The target is a bacterial DUF1801 domain-containing protein, and the binder is a nanobody of 123 residues.

Target sequence: MPMWSSAMVDSVEEFLDDYAPEVRALALGLRALVRKVVPDAAEKLHRPWRTIAYGRTRKFCAIAPHQAWVNLQFHNGATLEDPTGLLEGTGKSMRHVKVTTLADLEDERVATLLRQAAEGAA

Starting nanobody: QVQLQESGGGLVQAGGSLRLSCTTSGLTSSIIAMSWFRQAPGEEREFVGAINLEFGSTDYADSVKGRFTISRDNAKNTFYLQMNSLKTEDTAVYYCAAADYNFPHDPEYMDYWGQGTQVTVSS

This is the structural model for those sequences.
Amino acid sequence: MPMWSSAMVDSVEEFLDDYAPEVRALALGLRALVRKVVPDAAEKLHRPWRTIAYGRTRKFCAIAPHQAWVNLQFHNGATLEDPTGLLEGTGKSMRHVKVTTLADLEDERVATLLRQAAEGAA
Amino acid sequence: QVQLQESGGGLVQAGGSLRLSCTTSGLTSSIIAMSWFRQAPGEEREFVGAINLEFGSTDYADSVKGRFTISRDNAKNTFYLQMNSLKTEDTAVYYCAAADYNFPHDPEYMDYWGQGTQVTVSS
Repeated sequence: MPMWSSAMVDSVEEFLDDYAPEVRALALGLRALVRKVVPDAAEKLHRPWRTIAYGRTRKFCAIAPHQAWVNLQFHNGATLEDPTGLLEGTGKSMRHVKVTTLADLEDERVATLLRQAAEGAA
Repeated sequence: QVQLQESGGGLVQAGGSLRLSCTTSGLTSSIIAMSWFRQAPGEEREFVGAINLEFGSTDYADSVKGRFTISRDNAKNTFYLQMNSLKTEDTAVYYCAAADYNFPHDPEYMDYWGQGTQVTVSS
């Protein structure tokens, strides 16, 4: 009997197969961090927009992989406390953290931003 | 400075077609989404469709899927909304919008807006 795992295929992992191994590792690392910091967040893959979005009562962050880096986007990023200037972007409300190395995932400032964003979305 | 201008609106009979244009200037490389919204009298702006500028993928509201198509002409700095099989409920002011982020369906997160163009579909 053939082993068939289509019902167990993780659509986020399948989506990330489109990216270089380094970008895939960064995105999966961010996914793990979001799940660790905000275990009740709902995850939704938006394939046309190439983002993995997270929400509680409302959406608060998204993982947006690019060709050589990954952005962690914050929907209301302009409202977050960011004393060291880790957030980038100039839009009305959205900001992002640019993640280029696995060491960036260990920066406690990223987890602090995630906690703030999730608390605002409760 | 990013500027957006819609054109191509007008009066059309139900079942007809119309092509809207969104002419752009000043787009920076940070602009990654172009969206179309519409607003009927007394209603809020509603998402119609959008195109991701980095990857070229499109997404549409269920009410227009299969009838509307977004395309772009980079040489003319113009985005199009081709509207086919028009219905009276498609009557609205149509807006193009641009954003730095891939969150194209919520008007609160659009950074730049055009002035709008009226589309009226008669029965």

The site includes the target's helical Pro48 and Trp49, strand residues such as Arg50 and Gln73, and loops carrying His66, Gln67 and Gly89 to Met94. The nanobody meets it mainly through CDR2 and CDR3. Numbering runs sequentially along each chain, without an antibody scheme.

Every structure and outcome here is computed, and none is measured. Each variant makes replacements in the current lead, initially the starting nanobody, and is compared with it.

## Variant 1

Is it correct to say that Glu54Leu with Phe103His outperforms the current lead?

Prediction: Incorrect; it underperforms.

In the lead, CDR2's Glu54 hydrogen-bonds to the target's His66, while CDR3's Phe103 lies against the target's Lys59, His75 and Met94. Leucine cannot make that bond, and histidine is more polar than phenylalanine. The variant has no reliable pose, so either could be responsible.

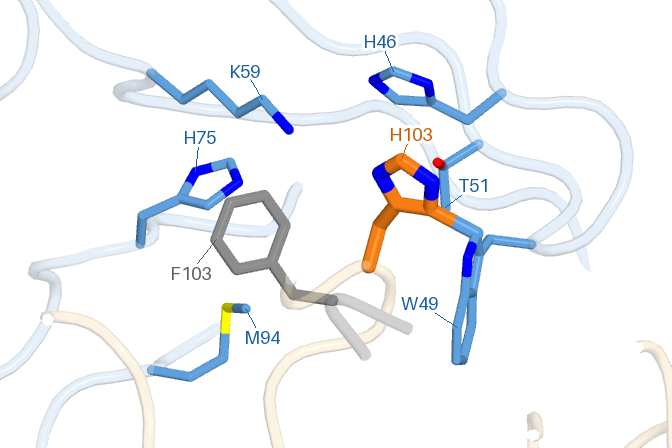
Phe103His near target Lys59, His75 and Met94, with the old side chain gray, the new one orange and target residues blue. Each close-up shows one of several predicted models, with close polar atoms joined by dashes; only those that persist from model to model count as bonds in the text.

## Variant 2

Do Glu54Tyr and Glu108Asp compromise recognition of the target?

Prediction: Yes, recognition is compromised.

Tyrosine puts a bulky ring where glutamate bonds to the target's His66. Aspartate shortens a CDR3 side chain that only grazes the target's Lys92. Position 54 seems the likelier cause, but the placement is too uncertain to tell.

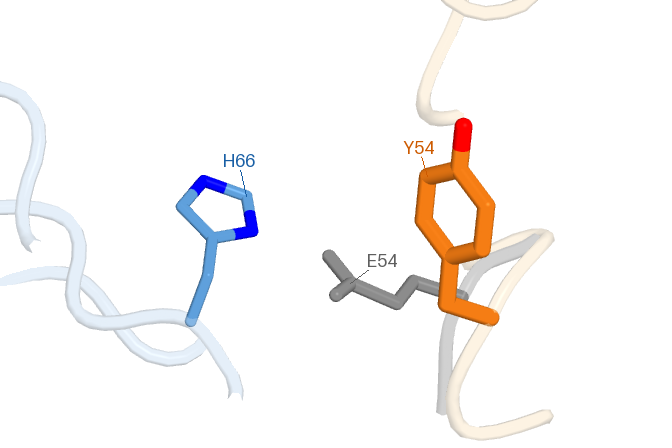
Glu54Tyr beside target His66, laid onto the lead's pose.

## Variant 3

Do Ser57Asp and Asp111Tyr weaken binding?

Prediction: No, they strengthen it.

In CDR2, position 57 trades a hydrogen bond to the backbone of the target's Pro48 for a salt bridge with its Arg50. In CDR3, position 111 moves its backbone partner from the target's Lys92 to Gly91, and the ring rests on that glycine. Both plausibly help, and the pair is carried forward.

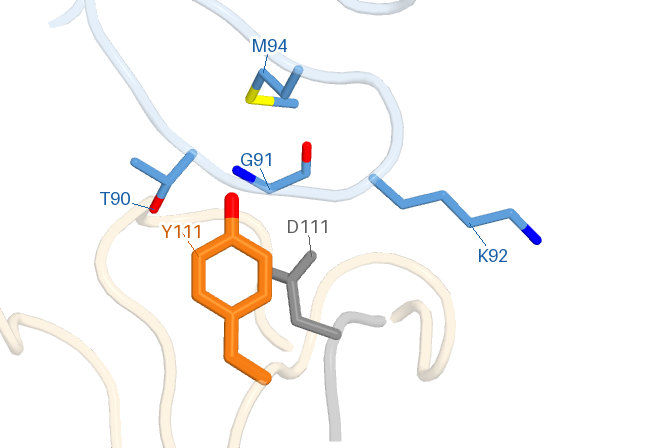
Asp111Tyr with target Thr90, Gly91, Lys92 and Met94.

## Variant 4

How would you characterise the impact of His105Tyr and Tyr111Arg on the bound state?

Prediction: The bound state is destabilised.

Either ring at CDR3 position 105 contacts the target's Trp49. Arg111 bonds to the target's Thr90 but gives up both the packing and the bond at Gly91. That loss, or a positive charge near the target's Lys92, may explain the result.

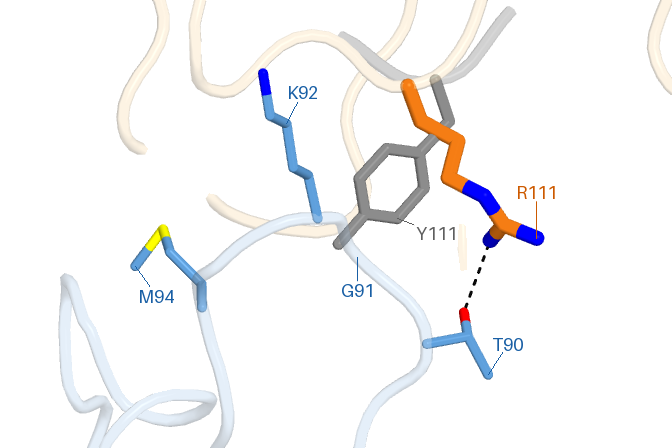
Tyr111Arg with target Thr90, Gly91, Lys92 and Met94.

## Variant 5

True or false: Phe103Gly would cost the binder some of its binding.

Prediction: True, binding is lost.

Removing the ring ends its packing against the target's His75 and Met94, and glycine merely brushes the target's Trp49. The pose shifts, and the binder's Tyr101 loses its bond to the target's His96. In this lead, apparently, nothing makes up for the missing ring.

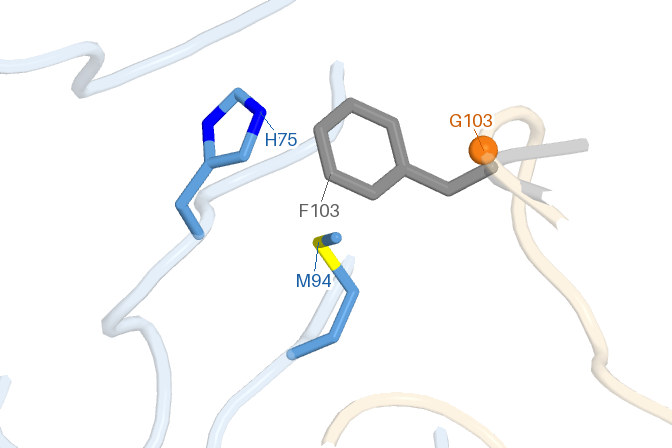
Phe103Gly with target His75 and Met94.

## Variant 6

Is binding increased, decreased or unchanged by Phe55Asn?

Prediction: Decreased, and by a large margin.

CDR2's Phe55 nestles among the target's Tyr19, Arg50, His66 and Gln67. Small, polar asparagine probably cannot replace that broad aromatic surface, and no dependable pose emerges.

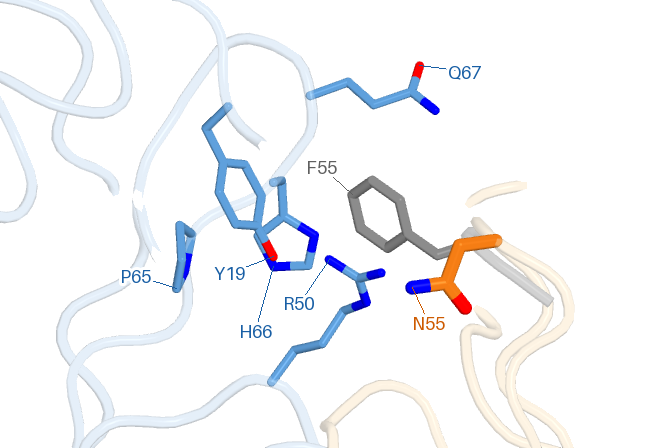
Phe55Asn among target Tyr19, Arg50, His66 and Gln67, laid onto the lead's pose.

## Variant 7

Is it correct to say that His105Leu with Tyr109Glu binds better than the current lead?

Prediction: Incorrect; it falls far short.

Both replacements remove CDR3 rings: His105 leans on the target's Trp49, and Tyr109 on its Met94. With two changes and no trustworthy placement, we cannot blame either individually.

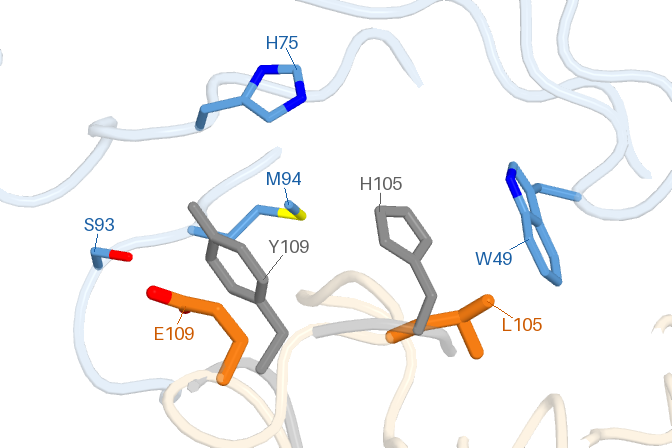
His105Leu and Tyr109Glu with target Trp49, His75, Ser93 and Met94, laid onto the lead's pose.

## Variant 8

Do Glu54Asp and Tyr109Leu compromise recognition?

Prediction: Yes, severely.

Glu54 bonds to the target's His66 and Gln67 backbone. Aspartate keeps the charge but may be too short to reach them, while Leu109 removes the ring lying on the target's Met94. The pose is unresolved, leaving both explanations open.

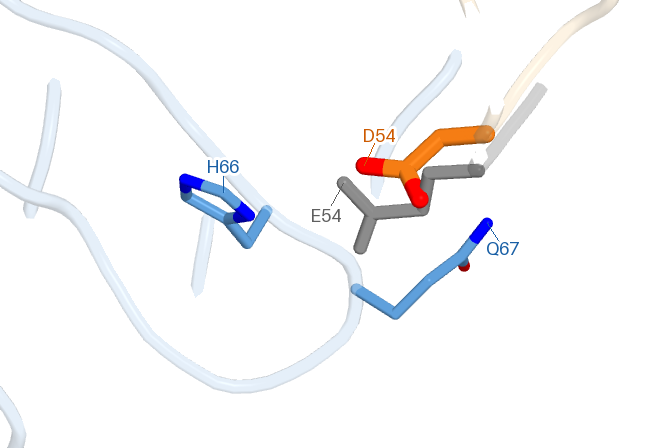
Glu54Asp with target His66 and Gln67.

## Variant 9

Do Phe55Tyr and Phe103Gly weaken binding?

Prediction: Yes, they do.

Of the target residues around Phe55, Tyr55 keeps only Arg50. Gly103 again gives up the target's His75 and Met94, and the pose shifts. The binder's Asn102 gains contact with the target's Thr51, which evidently does not compensate.

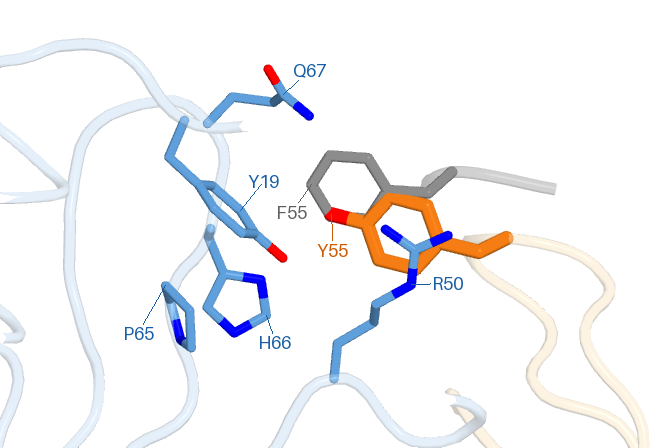
Phe55Tyr with target Tyr19, Arg50, His66 and Gln67.

## Variant 10

What does Phe55Tyr alone do to the bound state?

Prediction: The bound state is destabilised.

Even with Phe103 present, Tyr55 retains only the target's Arg50, and neighbouring Glu54 stops packing against the target's Gln67. One added hydroxyl seems enough to disturb the ring's fit.

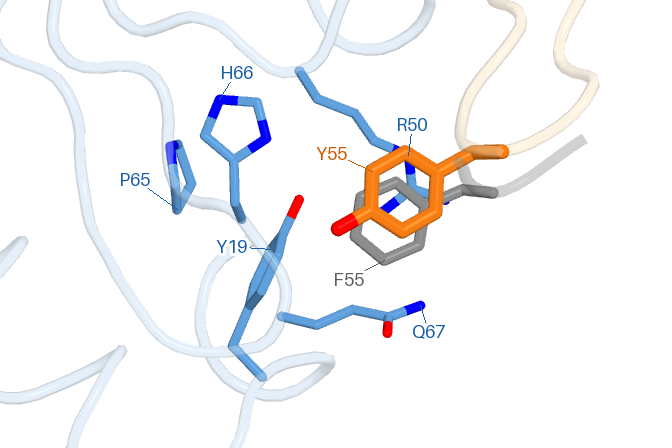
Phe55Tyr among target Tyr19, Arg50, Pro65, His66 and Gln67.

## Variant 11

True or false: Asn52Leu with Phe103Gly would cost the binder some binding.

Prediction: False; it gains binding.

CDR2's Asn52 scarcely reaches the target's Arg50, whereas leucine packs against both Arg50 and Trp49. Gly103 still forfeits the ring's contacts, but the binder's Asn102 now touches the target's Thr51 and bonds through its backbone to Gln73. The binder's His105 also bonds to Trp49.

Since Phe103Gly alone does worse on the same lead, Leu52 makes the difference, probably through its nonpolar packing. Whether glycine helps alongside it is untested. Both are carried forward.

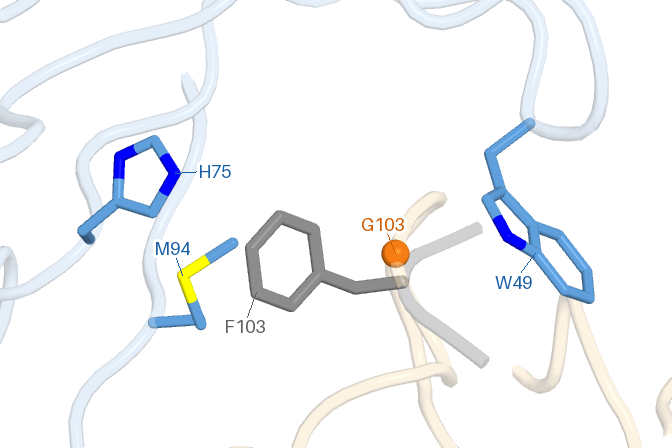
Phe103Gly with target Trp49, His75 and Met94.

## Variant 12

Classify the effect of Phe55Leu and Pro104Gly on binding: increased, decreased or unchanged?

Prediction: Sharply decreased.

Leu55 holds on to only the target's Gln67, suggesting that hydrophobicity alone is insufficient here. Gly104 loses nearly all of proline's contact with the target's Trp49 and may also loosen CDR3.

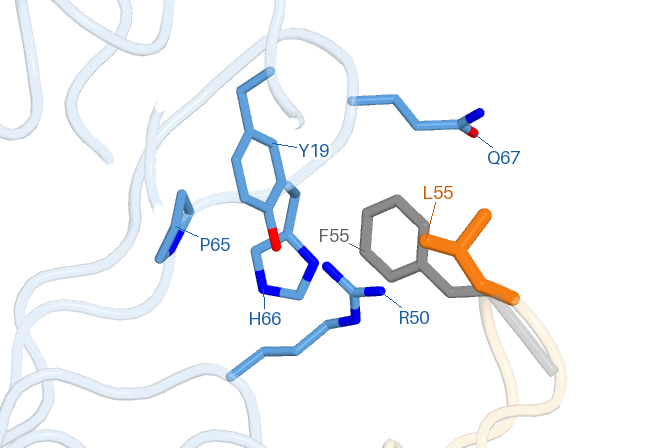
Phe55Leu with target Tyr19, Arg50, His66 and Gln67.

## Variant 13

Is it correct to say that Phe55Tyr with Asn102His outperforms the current lead?

Prediction: Incorrect; it underperforms badly.

This time Tyr55 keeps most of phenylalanine's neighbours. His102 touches the target's Thr51, Ala64 and His66, but asparagine's bonds to the target's Gln73 and Trp49 backbone disappear. Those bonds may matter greatly, although Tyr55 is already suspect.

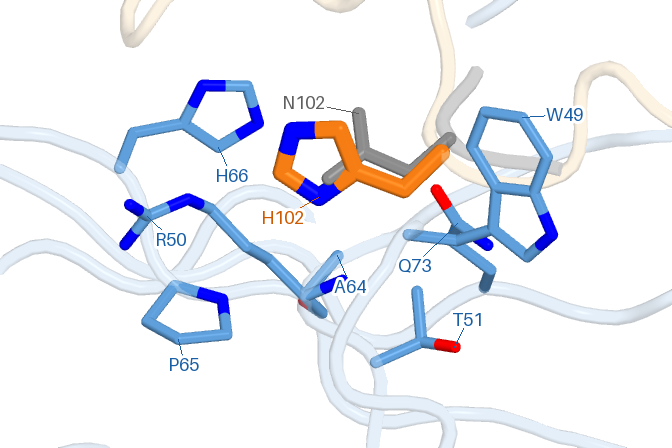
Asn102His with target Trp49, Thr51, Ala64, His66 and Gln73.

## Variant 14

Do Asp100Tyr and Tyr109Thr compromise recognition?

Prediction: Yes, recognition suffers.

CDR3's Asp100 bonds to the backbone of the target's Thr90 and Gly91, whereas tyrosine only skims Thr90. Thr109 still touches the target's Met94, but the binder's Asn102 loses its bonds to the target's Trp49 and Gln73. The lost hydrogen bonds offer the likeliest explanation.

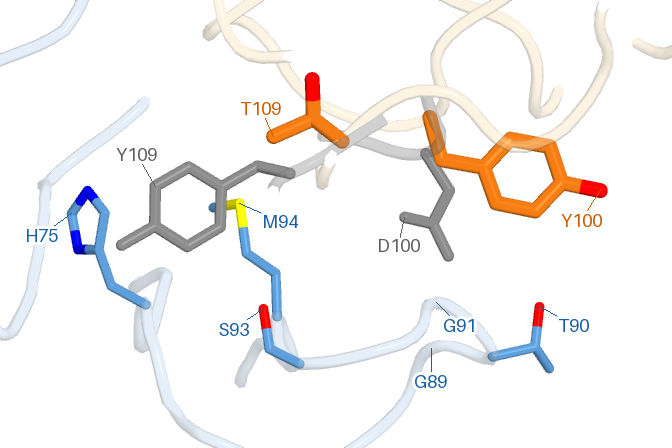
Asp100Tyr and Tyr109Thr with target Thr90, Gly91, Ser93 and Met94.

## Variant 15

Does Asp57Asn weaken binding?

Prediction: Yes, it does.

Asparagine has nearly the same shape but no charge. The salt bridge to the target's Arg50 gives way to a bond with the Pro48 backbone, like the one the original serine makes. This single replacement suggests that the charge itself matters.

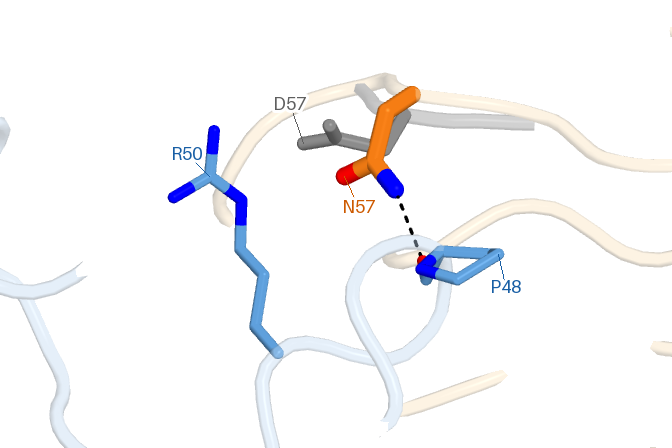
Asp57Asn with target Pro48 and Arg50.

## Variant 16

How would you characterise the impact of Tyr109Glu on the bound state?

Prediction: The bound state is stabilised.

Tyrosine simply rests on the target's Met94. Glutamate lies along the target's Lys92, Ser93 and Met94, bonding to their backbone and to the serine side chain. A carboxylate is well suited to a loop's exposed amide groups. The binder's Glu108 also gains a salt bridge to Lys92, though Tyr111 loses packing on that loop.

Glu109 is carried forward. Its poor showing in variant 7 may therefore reflect His105Leu or the different lead.

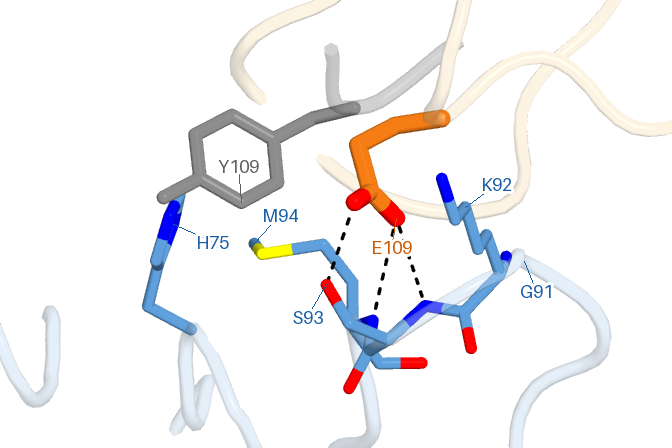
Tyr109Glu with target Lys92, Ser93 and Met94.

## Variant 17

True or false: Leu52Tyr with Glu54Ser would cost the binder some binding.

Prediction: True, and the loss is large.

Tyr52 keeps contact with the target's Trp49 but loses Arg50. Ser54 still touches the target's Gln67, yet makes neither of glutamate's bonds to His66 and Gln67. Poor fit at 52 and short reach at 54 could both contribute.

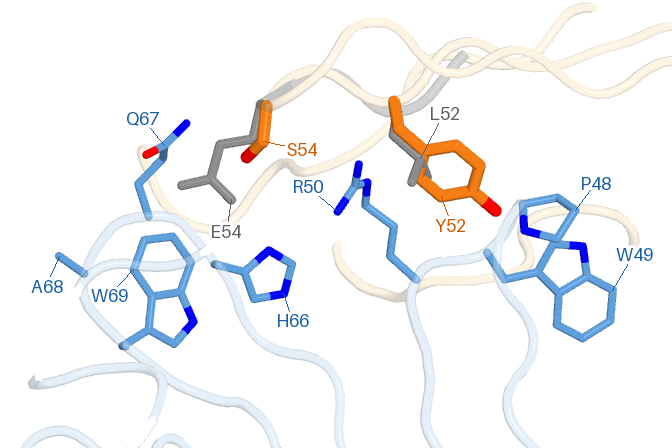
Leu52Tyr and Glu54Ser with target Trp49, Arg50, His66 and Gln67.

## Variant 18

Is binding increased, decreased or unchanged by Asp59Leu?

Prediction: Increased.

CDR2's Asp59 touches only the target's Pro48 in the current lead. Leucine covers both Pro48 and Trp49, and a nonpolar side chain probably suits these rings better than a charge does. The replacement is kept.

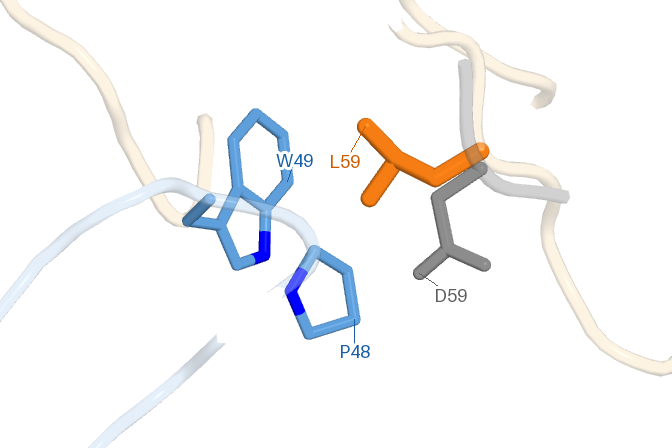
Asp59Leu with target Pro48 and Trp49.

## What this target wants

The best design is variant 18, carrying Asn52Leu, Ser57Asp, Asp59Leu, Phe103Gly, Tyr109Glu and Asp111Tyr. It is predicted to bind far better than the starting nanobody, with a confidently modelled interface.

Final sequence: QVQLQESGGGLVQAGGSLRLSCTTSGLTSSIIAMSWFRQAPGEEREFVGAILLEFGDTLYADSVKGRFTISRDNAKNTFYLQMNSLKTEDTAVYYCAAADYNGPHDPEEMYYWGQGTQVTVSS

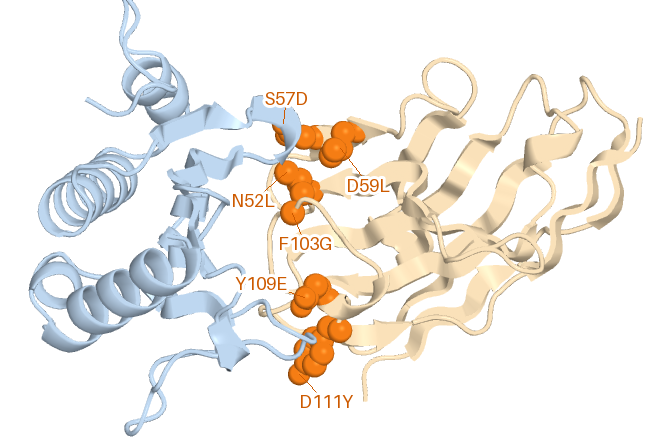
The final complex, with the target pale blue, the binder pale orange and side chains that differ from the start as orange spheres.

The predictions favor nonpolar cover for the target's Pro48 and Trp49, supplied by the binder's Leu52 and Leu59 alongside Pro104 and His105. They favor a negative charge at binder position 57, facing the target's Arg50, and phenylalanine at 55, among the target's Tyr19, Arg50 and Gln67. For the target's Lys92 to Met94 backbone, they favor glutamate at 109.

The binder's Glu54 and Asn102 appear worth keeping for their hydrogen bonds, as do Asp100 and Tyr111 beside the target's loop around Thr90, though these are replaced only in pairs with other residues.

The predictions argue against neutralising position 57, removing the ring at 103 without Leu52 in place, and putting asparagine, tyrosine or leucine at 55.